# Designing a minibinder for a YCII-related domain-containing protein

The target is a YCII-related domain-containing protein from Pseudomonadota.

Target sequence: MLYAVLFTDNLQSASARGRLMPEHLAFLHAHREHIQAAGPLLETSNEQSAGGLWLVEADSADRVLQLVHDDPFWPSGLRESFRILQWRQVFVRDSNGSIA

Starting binder sequence: SEEEEMIKIYVAAFKYQIEQVLKGEMSLEEFVEVLKKYPKEVAYKQARMIIEELKDEPDYEELAEIAFKAIDKALEEQ

The two are predicted to dock like this:
């Protein structure tokens, strides 16, 4: 089942994001069979940080919640909050490409 | 290979950190301390791959200068 996770981050944690980025990316890689895509969101007007987004394939929302909690960004306090939403894709463009 | 995958992960993380240093969100000293946690051989491969990843960035010269300065400083302090 496909989920979207929308993160809101604490703005005062910008330095922590950088310090933890290697551990964070290693975590994402270790769980790449579930976490299909992940990245920061930016405001289009000024490119300021606007949290993050994950695309997750998992059997349940509880599994997604475990992944959120196991990410080094969570115990560090970088993430202020999150929403786990089921994503029902109505349209996906035909391509040979995978998510890069 | 597993080593190549981990190098790509480190390159992606370092690219992000270089951009943070440019924006003033991370200090150069903090970035140097992060780099010092990695083996020297990894640092050389990362430098090449970072430059290749940055070549198409509008600010690549500033980003590359930050990257080389930090990598040189981290290697010198080890």
């Amino acid at each position: 089942m496909l989920y979207a996770v929308l993160f809101t981050d604490n703005l005062q944690s910008a330095s922590a994001r950088g310090r933890l980025m290697p551990e964070h990316l290693a975590f994402l890689h270790a769980h790449r069979e579930h976490i299909q895509a992940a990245g920061p969101l930016l405001e289009t007007s000024n490119e300021q940080s606007a949290g993050g987004l994950w695309l997750v394939e998992a059997d349940s929302a509880d599994r997604v919640l475990q992944l959120v909690h196991d990410d080094p960004f969570w115990p560090s306090g970088l993430r202020e909050s999150f929403r786990i939403l089921q994503w029902r894709q109505v349209f996906v463009r035909d391509s040979n490409g995978s998510i890069a | 290979s597993e080593e190549e995958e981990m190098i790509k992960i480190y390159v992606a993380a370092f690219k992000y950190q270089i951009e943070q240093v440019l924006k003033g969100e991370m200090s150069l000293e903090e970035f140097v301390e992060v780099l010092k946690k990695y083996p020297k051989e990894v640092a050389y491969k990362q430098a090449r791959m970072i430059i290749e990843e940055l070549k198409d960035e509008p600010d690549y010269e500033e980003l590359a200068e930050i990257a080389f300065k930090a990598i040189d400083k981290a290697l010198e302090e080890q």

Every structure and every change in binding described here is predicted rather than measured.

## 1. Gln17Asn

Problem: If we make the edit Gln17Asn in the binder's first helix, would you expect a stronger or weaker binder?

Solution: Stronger, by prediction, so this design becomes the baseline. The shorter amide keeps the hydrogen bond to the backbone of target Gly18 but stops packing against it. Binder Gln20 loses its own bond to that backbone, while binder Glu30 gains a salt bridge with target Arg19. Asparagine may let the binder settle closer.

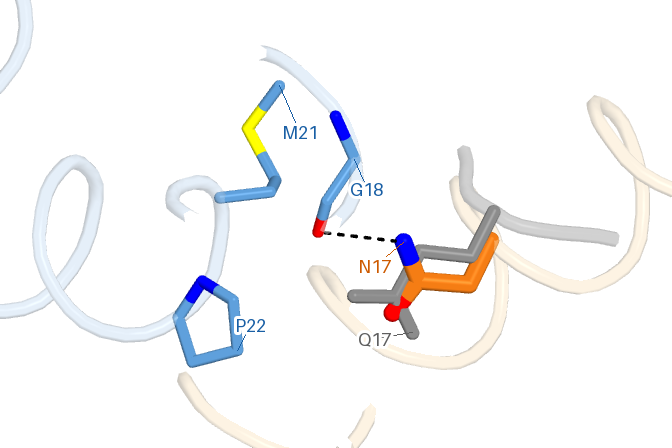
Gln17Asn beside target Gly18, Met21 and Pro22, with the old side chain gray, the new one orange and target residues blue. Here and below, any dashes link polar atoms that lie close in one sampled model; the discussion ignores those that don't recur across predictions.

## 2. Met26His

Problem: Is Met26His, in the loop after that helix, predicted to strengthen or weaken binding?

Solution: To weaken it, so the baseline stays. Methionine rests on target Gly18 and Arg19, whereas histidine reaches only Gly18. Binder Asn17 now packs on Gly18, but the Glu30 salt bridge and binder Gln20's hydrogen bond to the backbone of target Ala14 disappear. A polar ring probably covers this patch less well.

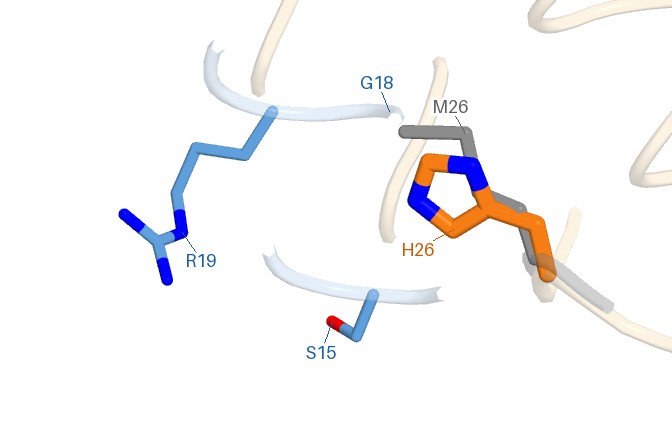
Met26His with target Ser15, Gly18 and Arg19.

## 3. Met6Arg

Problem: With Met6Arg in the first helix, does the binder become less sticky toward the target?

Solution: Yes, it is predicted to be less sticky, and the edit is dropped. Methionine grazes target Ala26 and His29; arginine finds no lasting partner, and binder Glu30 loses its salt bridge. A charge seems to offer little at this edge.

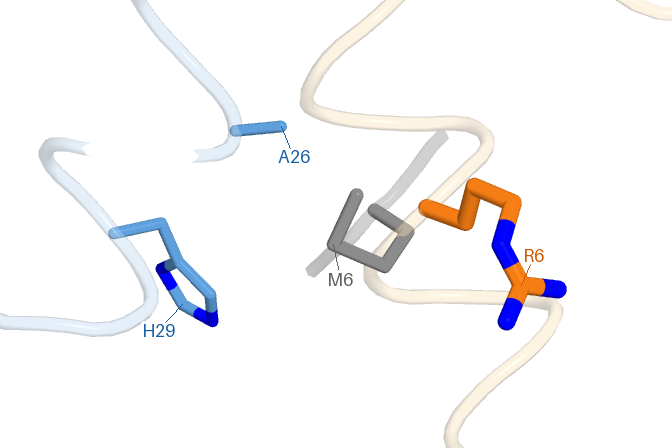
Met6Arg with target Ala26 and His29.

## 4. Ile9Leu

Problem: Where does Ile9Leu, also in the first helix, stand relative to the baseline in predicted binding?

Solution: Far behind, so isoleucine stays. Both side chains pack on target Leu25 and His29, and binder Met6 and Glu25 even gain packing on target His29 and Ala14, respectively. The contacts do not explain the loss. Shape may matter, since leucine branches one carbon farther from the backbone.

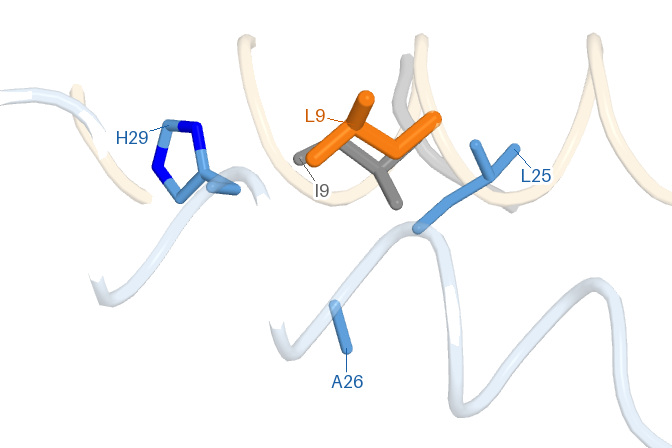
Ile9Leu with target Leu25, Ala26 and His29.

## 5. Ile9Asn and Tyr10Trp

Problem: Are Ile9Asn and Tyr10Trp together expected to increase affinity?

Solution: No; a large decrease is expected, and neither is kept. In the baseline, binder Ile9 lies against target Leu25 and His29, and binder Tyr10 against target Pro22. With both edits, the binder cannot be placed reliably. A polar amide on a greasy patch or an oversized ring could be responsible, and this design cannot separate them.

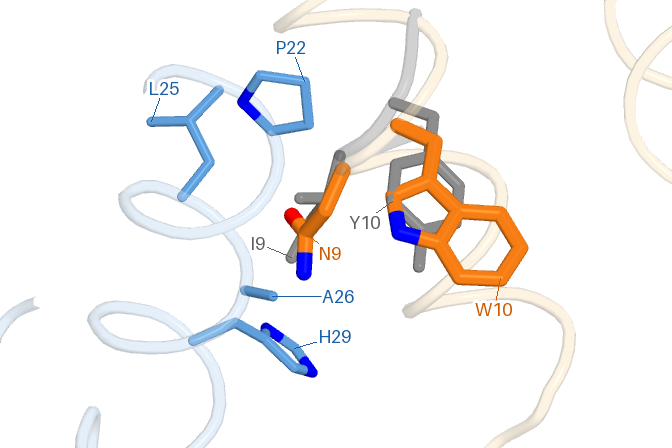
Ile9Asn and Tyr10Trp with target Pro22, Leu25, Ala26 and His29.

## 6. Ala13Leu

Problem: Does Ala13Leu, midway along the first helix, improve the modelled fit?

Solution: No, predicted binding worsens sharply, and alanine stays. Its methyl group nestles against target Met21 and Pro22, while leucine yields no dependable binding arrangement. The helices probably approach too closely here for a larger side chain.

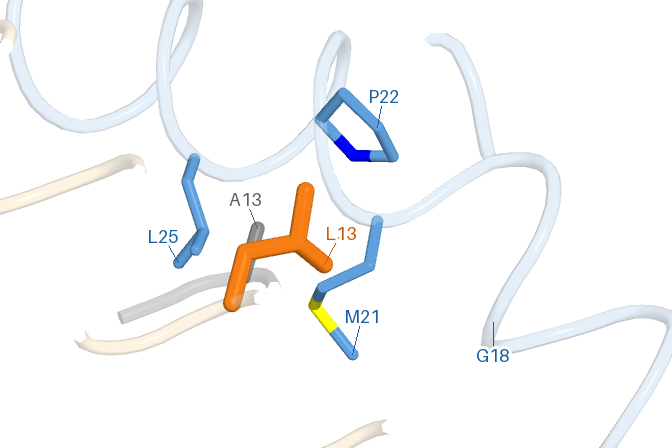
Ala13Leu with target Gly18, Met21, Pro22 and Leu25.

## 7. Ala13Val

Problem: If we make Ala13Val instead, would you expect a stronger or weaker binder?

Solution: Much weaker, by prediction, so the baseline stands. Alanine's packing on target Met21 and Pro22 again gives way to an uncertain complex. Even two extra methyl groups appear to be too many, and valine also favors helices less than alanine does.

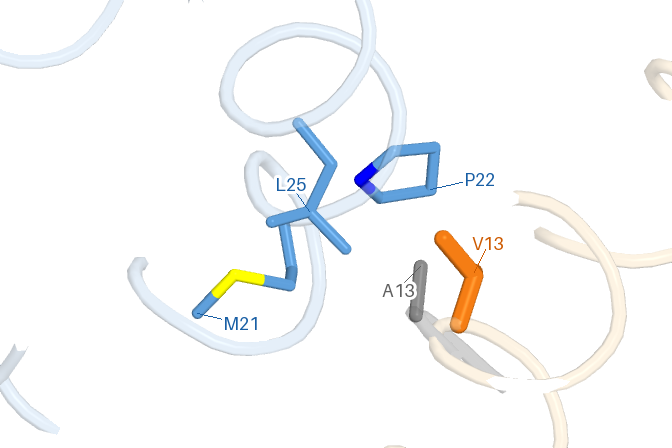
Ala13Val with target Met21, Pro22 and Leu25.

## 8. Met26Ile

Problem: Is the loop edit Met26Ile predicted to strengthen or weaken binding?

Solution: To weaken it greatly, and it is discarded. The side chain's contacts shift from target Gly18 and Arg19 to Ala14 and Ser15. As with histidine, binder Asn17 gains packing while Gln20's hydrogen bond and Glu30's salt bridge vanish. Hydrophobicity alone seems insufficient; reaching across Gly18 to Arg19 may be what counts.

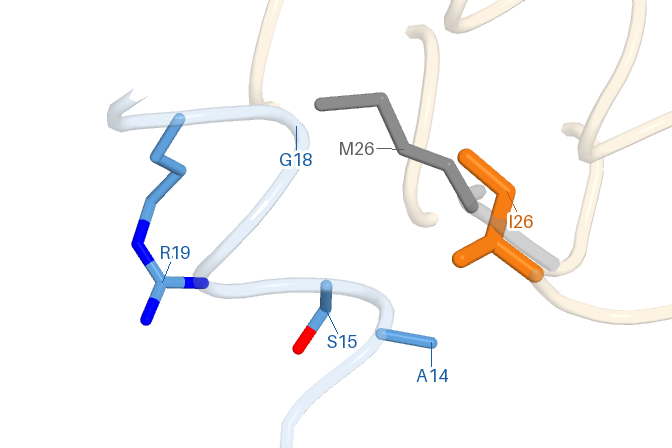
Met26Ile with target Ala14, Ser15, Gly18 and Arg19.

## 9. Phe14Leu

Problem: With Phe14Leu in the first helix, does the binder become less sticky?

Solution: Yes, far less in the prediction, so phenylalanine stays. Its ring only brushes target Pro22, and leucine makes no stable contact. Yet binder Met26 also leaves target Arg19, and binder Gln20 releases target Ala14. The ring may brace the binder so that these other residues line up.

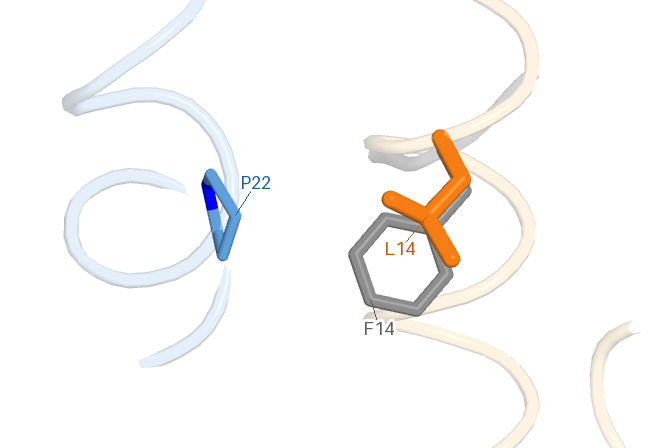
Phe14Leu with target Pro22.

## 10. Ile9Met

Problem: Where does Ile9Met stand relative to the baseline in predicted binding?

Solution: Far behind, and it is not kept. Isoleucine sits on target Leu25 and His29, but methionine leaves the binder's placement in doubt. Taken with leucine, this suggests a need for a compact side chain that branches next to the backbone.

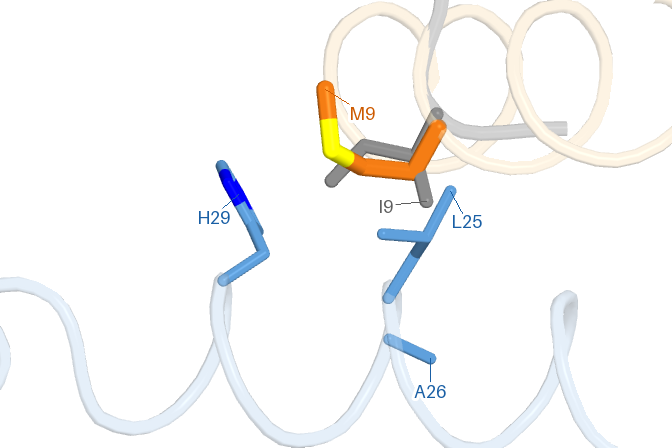
Ile9Met with target Leu25, Ala26 and His29.

## 11. Gln20Met

Problem: Is Gln20Met, late in the first helix, expected to increase affinity?

Solution: No; little change is expected, and the baseline remains. Glutamine's hydrogen bond to the backbone of target Ala14 is traded for methionine's packing on target Gly18, and binder Ala13 picks up target Leu25. The gains and the loss may roughly cancel.

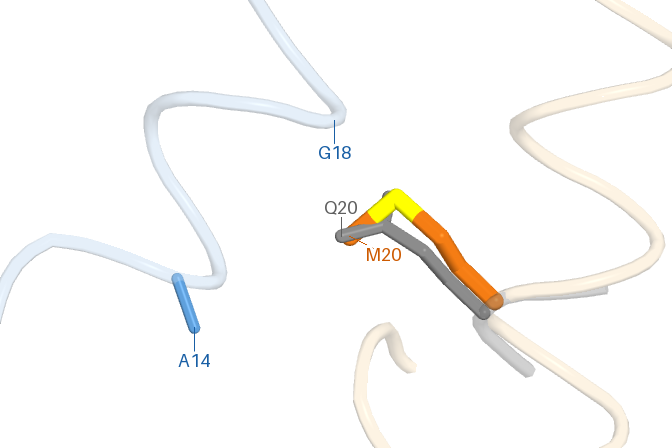
Gln20Met with target Ala14 and Gly18.

## 12. Met26Phe

Problem: Does Met26Phe improve the modelled fit?

Solution: Yes, predicted binding improves greatly, making this the new baseline. The ring keeps methionine's contacts with target Gly18 and Arg19 and adds Ser15. Glycine has no side chain, so a broad, nonpolar face can plausibly lie flat over it. Binder Asn17 gains packing, while Gln20's hydrogen bond and Glu30's salt bridge are lost. Histidine and isoleucine cause those same shifts, which points to the ring's own coverage as the difference.

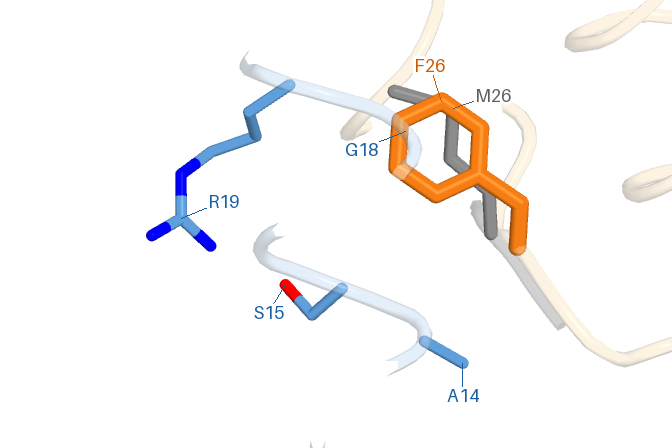
Met26Phe with target Ala14, Ser15, Gly18 and Arg19.

## 13. Lys37Asn

Problem: If we make Lys37Asn in the second helix, would you expect a stronger or weaker binder?

Solution: Much weaker, by prediction, so lysine stays. It forms a salt bridge with target Glu23, which short, neutral asparagine cannot replace. Binder Met6 also slips off target Ala26, and binder Phe26 off target Arg19. The charge pair probably helps hold the whole binder in position.

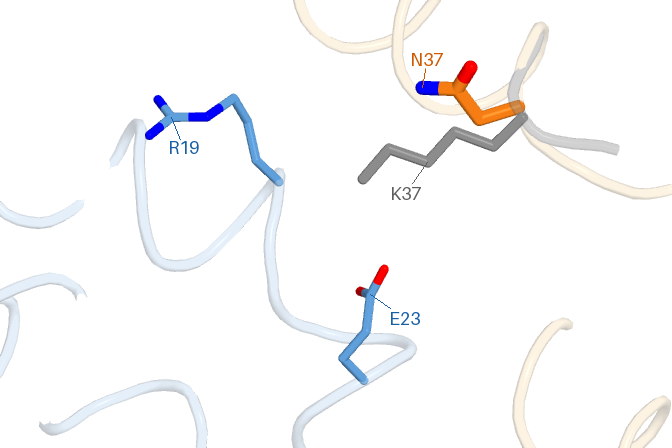
Lys37Asn with target Arg19 and Glu23.

## 14. Phe26Leu

Problem: Is Phe26Leu predicted to strengthen or weaken binding?

Solution: To weaken it greatly, so the ring is retained. Firm packing on target Ser15, Gly18 and Arg19 dwindles to glancing contact with Ser15 and Arg19, and binder Asn17 stops packing on Gly18. Binder Gln20 and Glu30 regain their polar links and Met6 gains target His29, but these apparently cannot compensate.

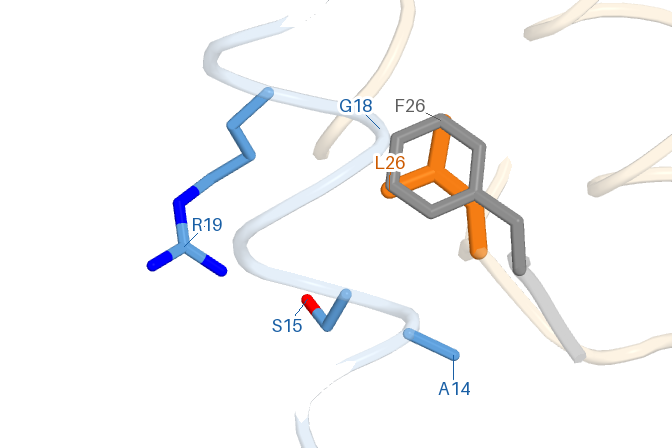
Phe26Leu with target Ala14, Ser15, Gly18 and Arg19.

## 15. Ala13Ile

Problem: With Ala13Ile, does the binder become less sticky?

Solution: Yes, far less in the prediction, and the baseline holds. Where alanine fits against target Met21 and Pro22, isoleucine produces no trustworthy complex. Leucine and valine behave alike, so lack of room is the simplest inference.

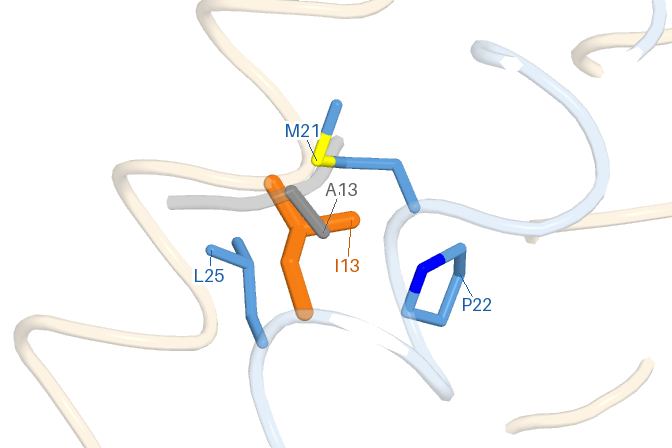
Ala13Ile with target Met21, Pro22 and Leu25.

## 16. Ile9Val and Tyr38Phe

Problem: Where does a design combining Ile9Val with the loop edit Tyr38Phe stand relative to the baseline in predicted binding?

Solution: Ahead, and both edits enter the baseline. Valine keeps isoleucine's early branching and its packing on target Leu25 and His29, though it gives up target Ala26. Binder Phe38, like the tyrosine, only skims target Pro22. Meanwhile, binder Val34 gains packing on Pro22, and binder Lys37 adds a hydrogen bond to the backbone of target Arg19. Trimming these side chains may draw the second helix closer, but neither edit can be credited alone.

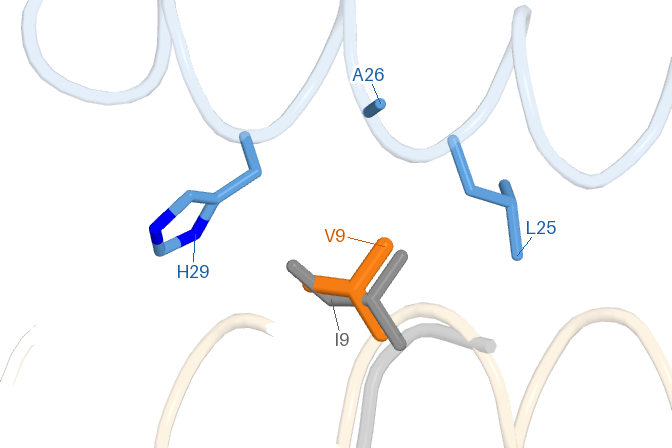
Ile9Val with target Leu25, Ala26 and His29.

## 17. Ile18Val

Problem: Is Ile18Val, in the first helix, expected to increase affinity?

Solution: No; essentially no change is expected, and isoleucine stays. Neither side chain makes lasting contact with the target, which probably explains why losing a methyl group matters so little.

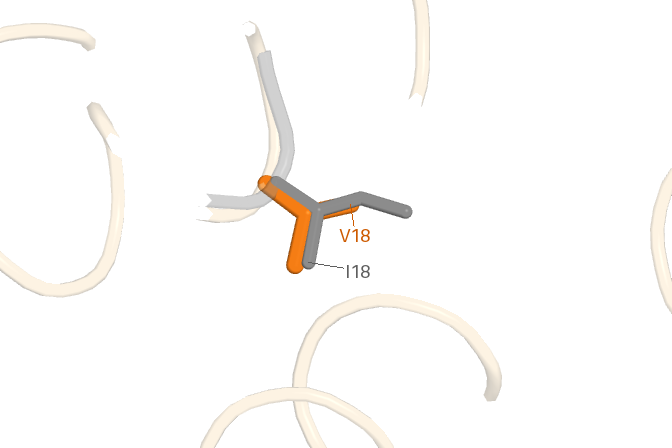
Ile18Val, with no target residue near enough to draw.

## 18. Phe31Ala and Gln46Ile

Problem: Do Phe31Ala in the second helix and Gln46Ile in the third improve the modelled fit?

Solution: No, predicted binding is about the same, and neither is adopted. Neither position engages the target before or after. Binder Phe38 now packs on target Pro22, without evident benefit.

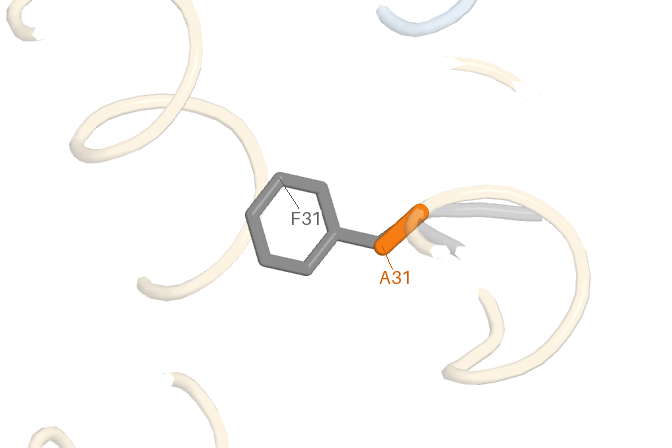
Phe31Ala, with no target residue near enough to draw.

## 19. Asp72Glu

Problem: If we make Asp72Glu in the fourth helix, would you expect a stronger or weaker binder?

Solution: Neither; predicted binding is comparable, so the baseline is unchanged. The edit preserves the negative charge, and both side chains stay clear of the target.

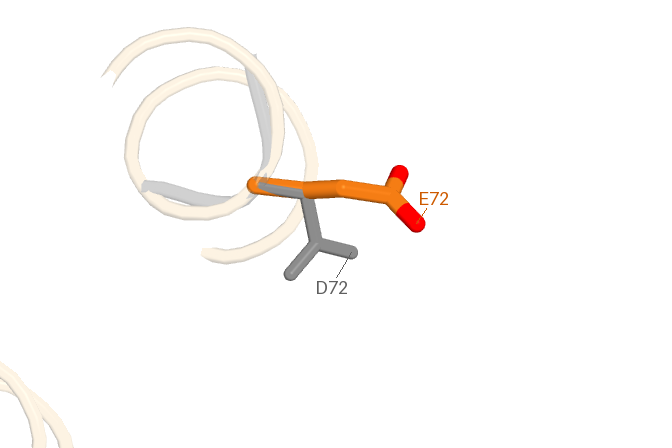
Asp72Glu, with no target residue near enough to draw.

## What this target wants from a binder

The best design carries Ile9Val, Gln17Asn, Met26Phe and Tyr38Phe. It is predicted to bind far better than the start, with a confidently modelled interface.

Final binder sequence: SEEEEMIKVYVAAFKYNIEQVLKGEFSLEEFVEVLKKFPKEVAYKQARMIIEELKDEPDYEELAEIAFKAIDKALEEQ

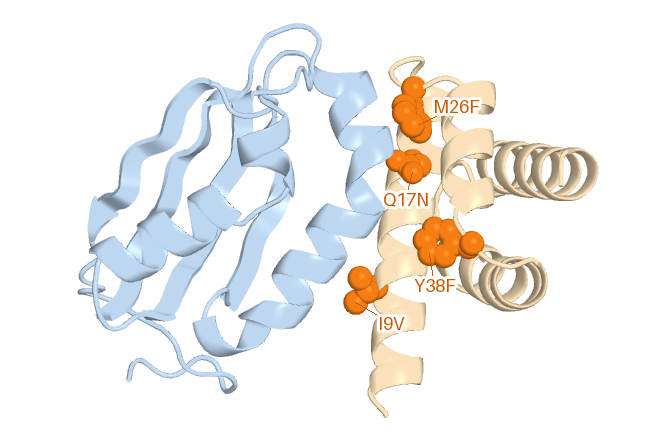
The final complex, with the target pale blue, the binder pale orange and side chains that differ from the start as orange spheres.

The predictions favor a close fit along the target's helical surface from Ser15 to His29. In the binder's first helix, that means valine or isoleucine at position 9 against target Leu25 and His29, alanine at 13 against target Met21, Pro22 and Leu25, and asparagine at 17 bonding to the backbone of target Gly18. Phe14 is worth keeping, probably as structural support. Binder Glu5, Met6, Tyr10 and Tyr16 supply the surrounding packing.

Beyond that helix, the predictions favor phenylalanine at binder position 26, spanning target Ser15, Gly18 and Arg19, and lysine at 37, paired with target Glu23. Binder Glu30 hydrogen-bonds to target Ser15, and binder Val34 rests on target Arg19 and Pro22.

The predictions argue against enlarging binder position 13, using leucine or methionine at 9, placing arginine at 6, shrinking Phe14, removing the charge at 37, or putting histidine or a branched aliphatic side chain at 26. The edits tried at 18, 20, 31, 46 and 72 make little predicted difference.